The starting design is a 69-residue minibinder that sits against its target, a CDI immunity protein domain-containing protein from Haemophilus, through two helices and the loop between them.

Target sequence: MFTQDDFSYIPIRSKSYNFFYKVNFDEDNPEKTVKQCFSVLYDYGVFLYAVYLVLVNKDGYAQDGCYWYHPDMNSPDPRDHFEGVYFQDGFDDPDWIAIVTEQENLKYTEKACERFLEIHPDNKYRELIAYMLDFAKKEINDRVLSE

Starting design: MTREELMIKVMELIEEAQAIFKDNGVSKHDGRAANGTIYMIVRKALKEGLTYDEIKSKVMKYVEKVLAQ

Here is the predicted structure of the unmutated complex.
């Protein structure tokens, strides 16, 4: 069982520009929205917890209007009705909403996790990230093999 | 209680709060936002050295606020 101690880190704000680059309005989706969401989650110290909730629990995380989550077609809220993985940065603006495939979500998350480990090379984080990424890869592979 | 026991119990409390939201018709969209706030409430309370009972009280007060919306 994972706890807050397993997900804890101290954000290094000077490193966020080197990993996610400052997003500008001329960038296209999904990259600008994904980058912004990951930067917000990293700066709040919740990036690892959010990865766990999205990749392992197949749910999501939200912080100050930054949303990253899987759908729930059984939810009464139409905002939960979609196919793929949802990213939103703070604004209820189509330009800052992106829906990506499961494979694209995994690819973006892998890149963000690789950058996280460049900043925070502690073996504890390596093991946690490897577990979460392997879990998600297995889930996608099992889905492909079954249909 | 030990720190290890406390950390397990507070994560269980966060999960319990999400179950309460689901059982009371809070949408997943709103539940995720509330979960983020609860996680930060717990993190602040742990940093301040609060007991489990104090942390639970703070979390459950916020849960009640969410359910009242």
């Amino acid at each position: 069982m994972f706890t807050q101690d397993d997900f804890s880190y101290i954000p290094i704000r000077s490193k966020s520009y080197n990993f996610f680059y400052k997003v500008n309005f001329d960038e296209d989706n999904p990259e600008k929205t994904v980058k912004q969401c990951f930067s917000v989650l990293y700066d709040y110290g919740v990036f690892l917890y959010a990865v766990y909730l999205v990749l392992v629990n197949k749910d999501g995380y939200a912080q100050d209007g930054c949303y990253w989550y899987h759908p729930d077609m059984n939810s009464p809220d139409p905002r939960d009705h979609f196919e793929g993985v949802y990213f939103q940065d703070g604004f209820d603006d189509p330009d800052w909403i992106a829906i990506v495939t499961e494979q694209e979500n995994l690819k973006y998350t892998e890149k963000a996790c690789e950058r996280f480990l460049e900043i925070h090379p502690d073996n504890k984080y390596r093991e946690l990230i490897a577990y979460m990424l392997d879990f998600a890869k297995k889930e996608i592979n099992d889905r492909v093999l079954s249909e | 209680m030990t720190r290890e026991e406390l950390m397990i119990k507070v994560m269980e409390l966060i999960e319990e709060a999400q179950a309460i939201f689901k059982d009371n018709g809070v949408s997943k969209h709103d539940g995720r936002a509330a979960n983020g706030t609860i996680y930060m409430i717990v993190r602040k309370a742990l940093k301040e050295g609060l007991t489990y009972d104090e942390i639970k009280s703070k979390v459950m007060k916020y849960v009640e606020k969410v359910l009242a919306q």

All structures and changes in binding here are computed, not measured. On binder helix 1, R3, M7, I8 and M11 meet the target's N-terminal residues. On helix 2, H29 and R32 lie against target Y69 and its surroundings, while binder Y39 and R43 reach the target's Y44 to Y49 stretch. Each variant is built on, and compared with, the best design so far, called the template.

Owing to H to V at position 29, the complex is predicted to weaken. Binder H29 rests against target Y67, Y69 and R79 and hydrogen bonds to R79. Valine is probably too short to replace it, though the variant cannot be placed reliably.

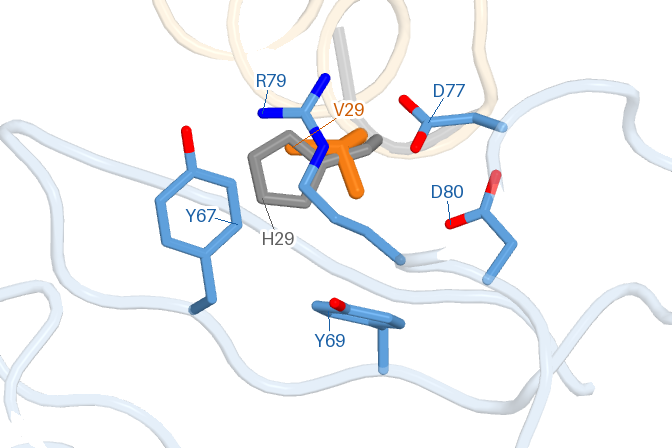
H to V at position 29, overlaid on the template's pose, with the old side chain gray, the new one orange, and target Y67, Y69 and R79 blue. Each close-up shows one of several predicted models, with close polar atoms joined by dashes; the text goes by what most predictions agree on, which may be fewer bonds.

With M to L at position 7, the binder is expected to bind less tightly. The methionine lies along target T3, Q4 and D5. Branched leucine may fit less easily in this template, but there is no trustworthy pose to check.

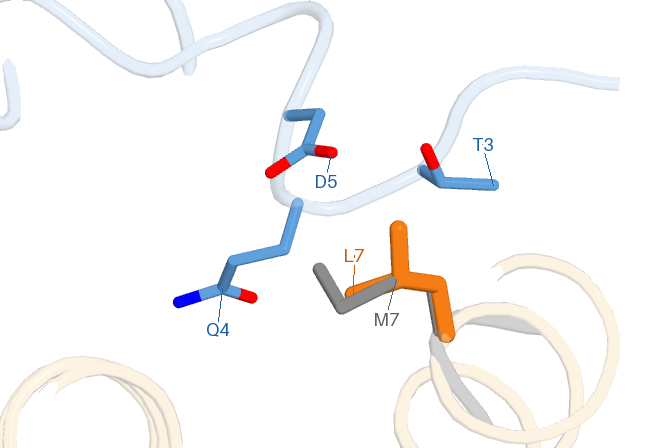
M to L at position 7, beside target T3, Q4 and D5.

If the binder undergoes Y to R at position 39, its complex is predicted to form less readily. The tyrosine packs against target Q4, V46 and Y49. The variant's placement is uncertain, but a flexible, charged side chain plausibly suits this largely hydrophobic patch poorly.

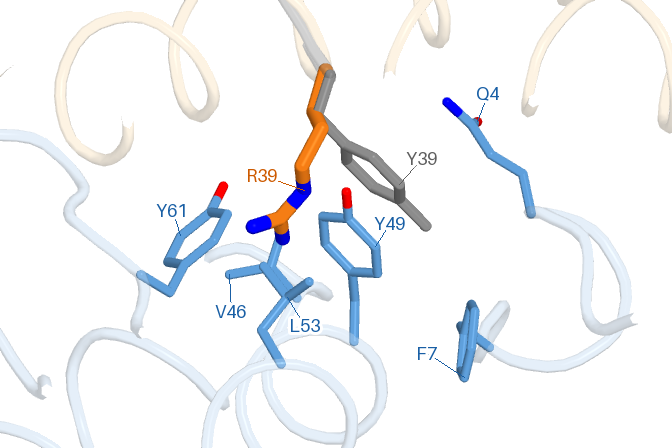
Y to R at position 39, overlaid on the template's pose near target Q4, V46 and Y49.

R to H at position 3: likely a poorer binder than the template. The arginine forms a salt bridge with target D5, which a shorter, mostly neutral histidine would struggle to keep. No dependable pose confirms this.

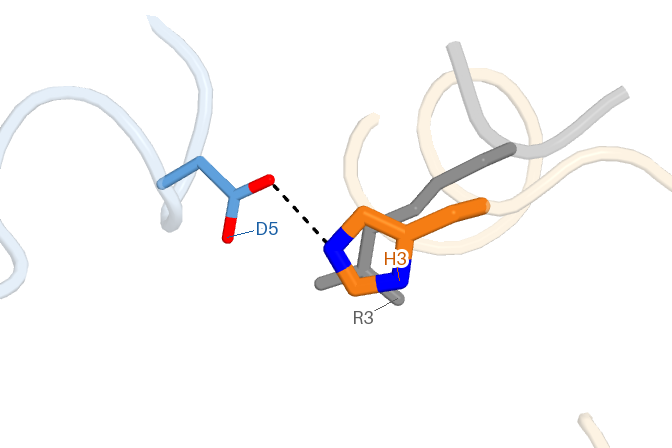
R to H at position 3, beside target D5.

Binding with L to M at position 46 is predicted to worsen. This helix 2 leucine only grazes target Q4, and the variant has no clear placement, so the contacts leave the loss unexplained.

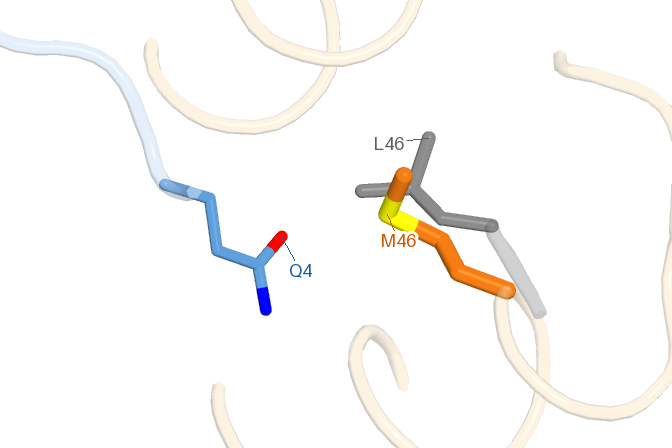
L to M at position 46, near target Q4.

Owing to Q to K at position 18, the modelled complex strengthens greatly. The glutamine, on helix 1, has no consistent target contact. The lysine just brushes target Y49 and L53, and binder H29 loses its hydrogen bond to target R79. These changes hardly explain the gain, though added positive charge may suit this acidic target. This variant becomes the template.

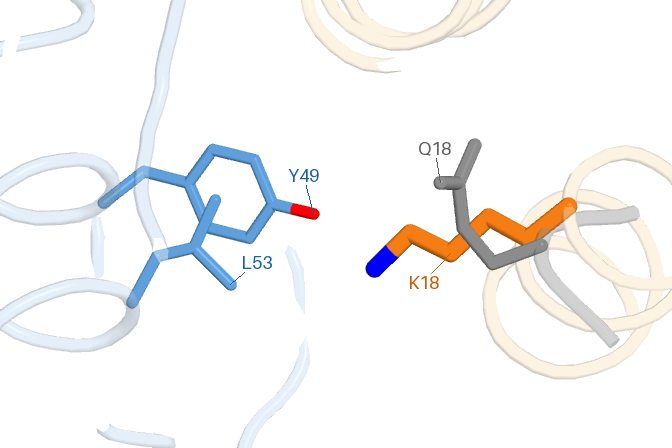
Q to K at position 18, near target Y49 and L53.

With Y to F at position 39, the binder is expected to bind less tightly. Phenylalanine keeps the packing against target Q4, V46 and Y49, as well as the backbone hydrogen bond to Q4. The tyrosine hydroxyl seems to matter in a way the contacts do not show.

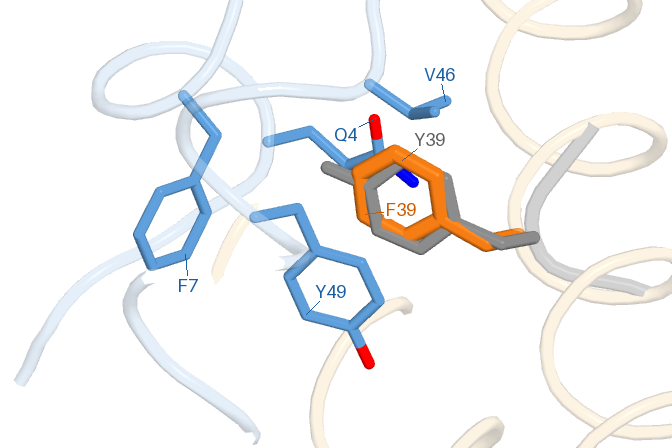
Y to F at position 39, among target Q4, F7, V46 and Y49.

If the binder undergoes K to I at position 18 and R to M at position 43, the complex is predicted to form far less readily. Binder I18 only skims target D59, and binder M43 gives up arginine's hydrogen bonds to the backbone of target Y44 and G45. Binder Y39 and V42 also lose interactions with target Q4. Removing two positive charges may hurt, but the effects cannot be separated.

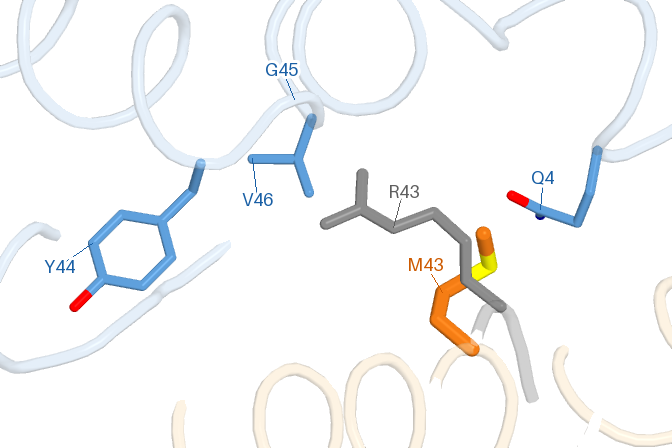
R to M at position 43, near target Q4, Y44 and G45.

S to E at position 27 with Y to F at position 39: likely a far poorer binder than the template, and one without a reliable pose. Binder S27, in the loop, touches target D77, so a glutamate there could be repelled. That may compound the cost already seen for F39 alone.

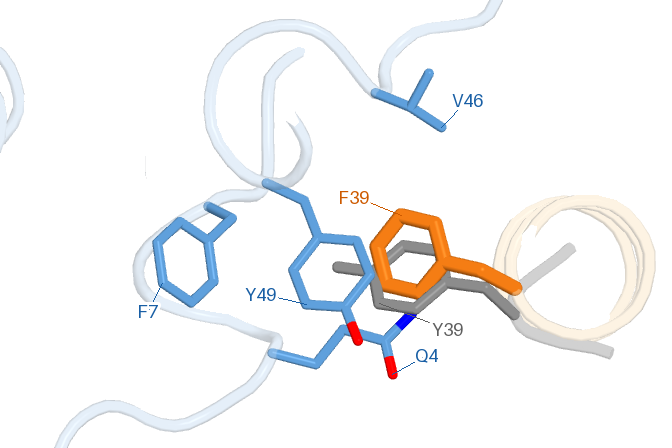
Y to F at position 39, with target Q4, V46 and Y49.

Binding with M to N at position 7 and H to D at position 29 is predicted to worsen sharply. No convincing pose emerges. Asparagine may forfeit methionine's packing along target T3 to D5, while aspartate would replace a ring against target Y67 and Y69 with a negative charge near target D80. Either could be responsible.

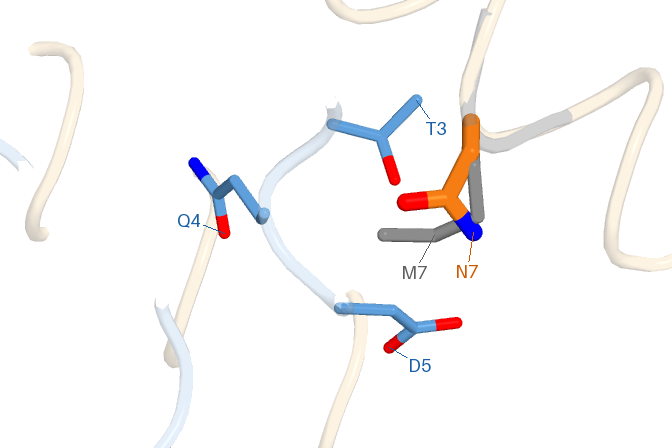
M to N at position 7, overlaid on the template's pose beside target T3, Q4 and D5.

Owing to S to A at position 27 and D to G at position 30, the complex is expected to weaken greatly. In the template, binder S27 touches target D77 and binder D30 pairs with target R79. Glycine cannot make that salt bridge and may loosen the helix, although the variant's pose is too uncertain to assign a cause.

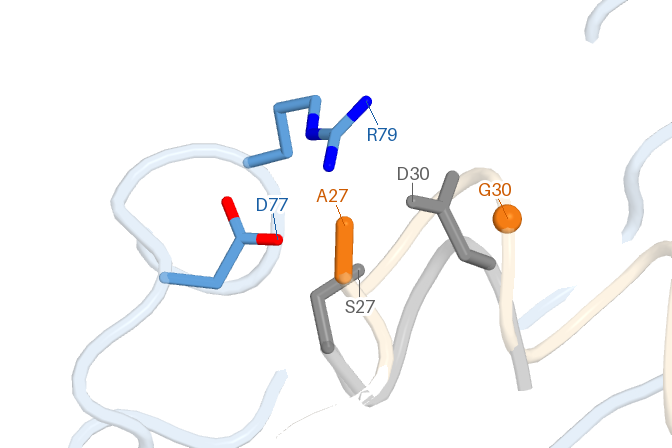
S to A at position 27 and D to G at position 30, overlaid on the template's pose near target D77 and R79.

With V to T at position 42, the binder is expected to bind more tightly. This helix 2 valine simply leans on target Q4, whereas threonine, similar in shape, hydrogen bonds to it. The new bond apparently outweighs the loss of binder Y39's backbone hydrogen bond to the same glutamine. T42 joins K18 in the template.

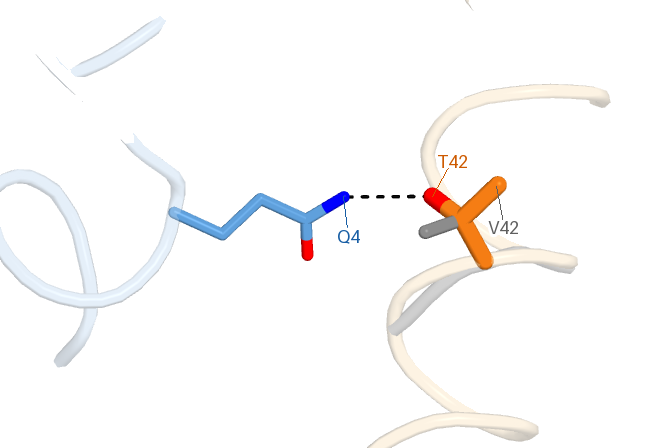
V to T at position 42, beside target Q4.

If the binder undergoes D to R at position 30 and Y to W at position 39, the complex is predicted to form far less readily. Arginine would bring a like charge toward target R79, which the aspartate lightly touches, and tryptophan may crowd target V46 and Y49. Without a credible pose, both remain guesses.

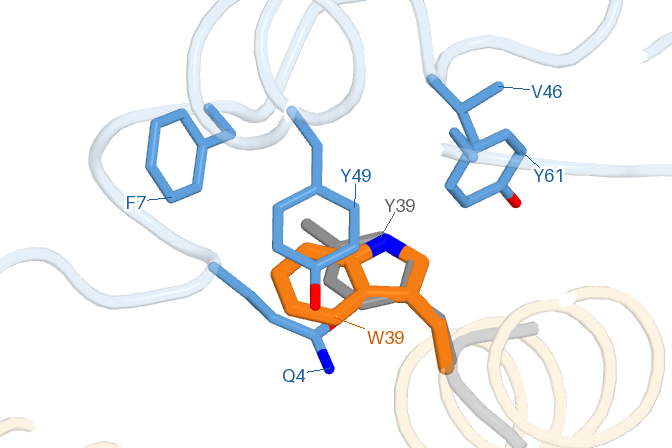
Y to W at position 39, overlaid on the template's pose among target Q4, V46 and Y49.

R to V at position 32 with L to V at position 46: likely a far better binder than the template. Binder R32 touches target G60 and Y69 and forms a salt bridge with D80. Valine drops the bridge but nestles against target G60, Y61, A62, Y67 and Y69. Elsewhere, binder K18 gains a salt bridge with target D59 and binder M11 reaches target Y49, while binder K28 loses its bridge to target D72.

Position 46 still only grazes target Q4, so a better hydrophobic fit at 32 is the more plausible explanation, but no variant isolates it. Both mutations are carried forward.

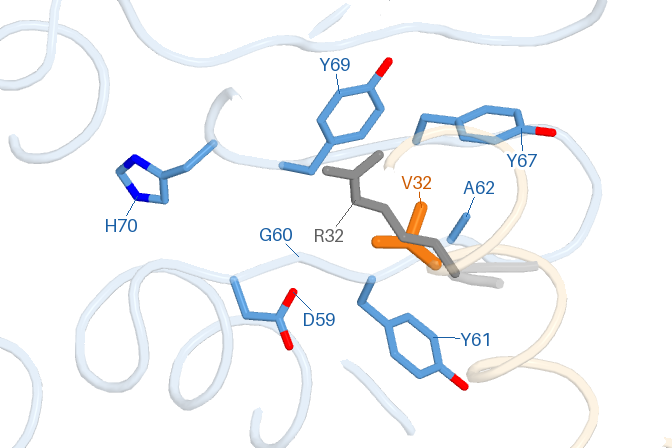
R to V at position 32, among target G60, Y61, A62, Y67 and Y69.

Binding with S to H at position 27 and R to S at position 43 is predicted to hold. The histidine contacts target D77 and R79 and hydrogen bonds to D80. The serine loses arginine's bonds to target Y44 and G45, and binder D30 loses its salt bridge with target R79. Gains and losses may cancel, and the template stays.

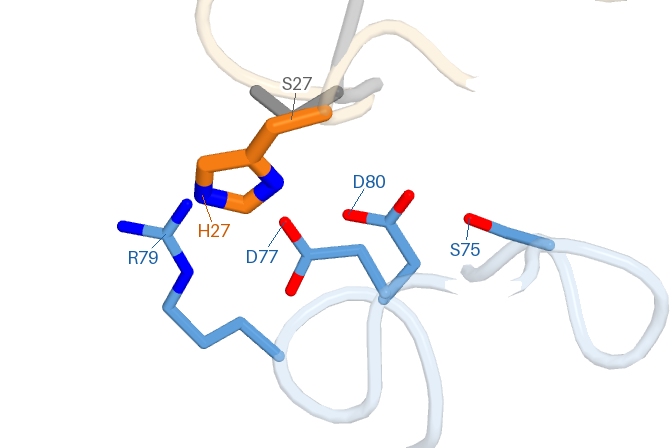
S to H at position 27, near target D77, R79 and D80.

After H to R at position 29 and A to P at position 33, the modelled complex stays about as stable as before. Arginine keeps histidine's packing on target Y67 and hydrogen bond to Y69, and adds bonds to target Q88 and D92, perhaps offset by repulsion from target R79. Proline touches target A62 as well as Y67. Neither mutation is kept.

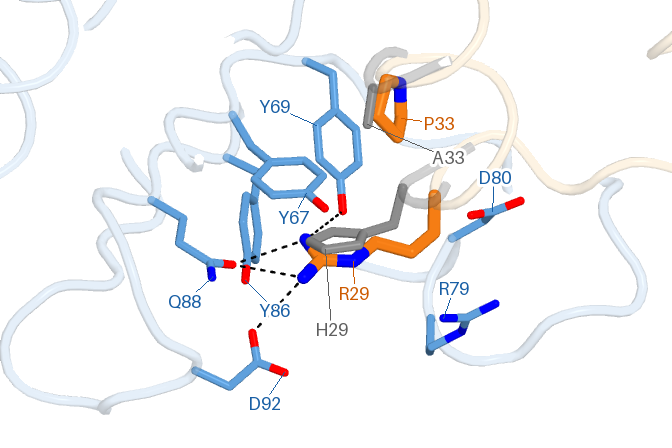
H to R at position 29 and A to P at position 33, with target Y67, Y69, R79, Q88 and D92.

With Y to P at position 39, the binder is expected to bind far less tightly. Proline still touches target Y49 but no longer packs against target Q4 or V46, and binder M7 and M11 lose contacts too. The missing ring and strain in helix 2 probably both contribute, and new contacts from binder N35 do not make up the loss.

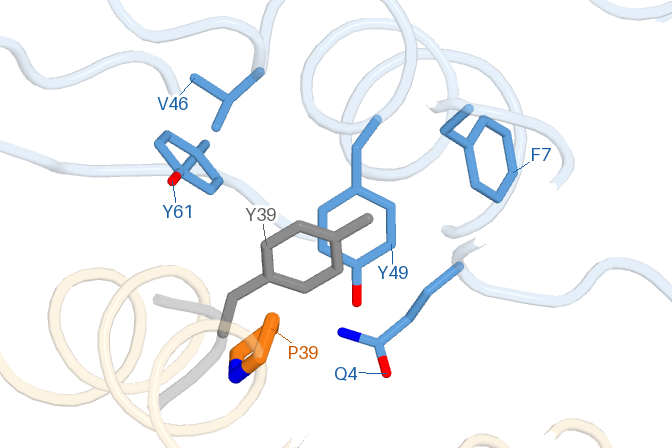
Y to P at position 39, among target Q4, V46 and Y49.

If the binder undergoes M to L at position 7 and V to I at position 32, the complex is predicted to form about as readily. Isoleucine touches the same target residues as valine, and leucine keeps target T3 and D5 but loses Q4. Since leucine alone hurts the starting design, either this template is more tolerant or isoleucine compensates. The template is unchanged.

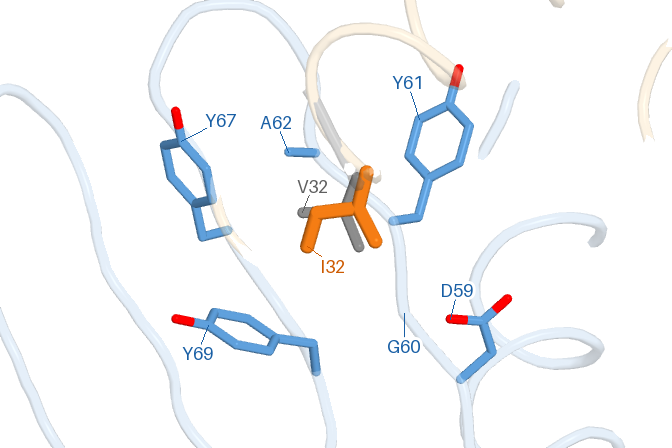
V to I at position 32, among target G60, Y61, A62, Y67 and Y69.

The best design overall carries Q to K at position 18, R to V at position 32, V to T at position 42 and L to V at position 46. It has a confidently modelled interface and is predicted to bind far better than the start.

Final design: MTREELMIKVMELIEEAKAIFKDNGVSKHDGVAANGTIYMITRKAVKEGLTYDEIKSKVMKYVEKVLAQ

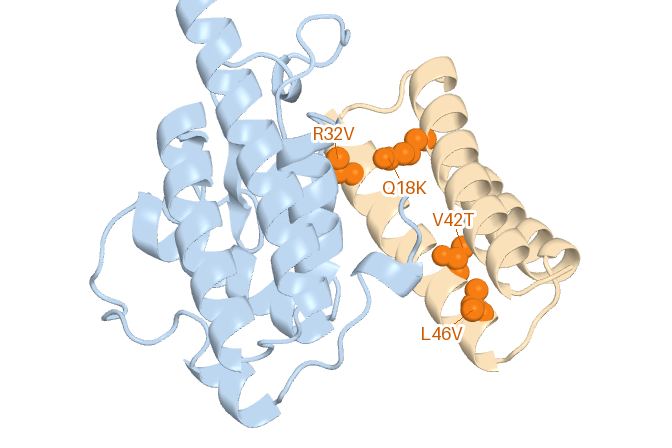
The whole final complex, with the target pale blue, the binder pale orange and the side chains that differ from the start as orange spheres.

The predictions favor a binder that covers two hydrophobic patches: tyrosine at 39 against target V46 and Y49, and a branched aliphatic residue at 32 among target Y61, Y67 and Y69, though the latter is tested only in paired mutations. Around these, they favor lysine at 18 within reach of target D59, threonine at 42 to hydrogen bond with target Q4, arginine at 3 for target D5, and methionine at 7 along the target's N-terminus. Position 29 appears to want a sizeable side chain that both packs and hydrogen bonds, such as histidine or perhaps arginine.

They disfavor every replacement tried for binder Y39, even phenylalanine, as well as valine at 29 and methionine at 46. On the weaker evidence of paired mutations, they also argue against acidic residues at 27 or 29, near target D77 and D80, and against giving up binder D30 opposite target R79.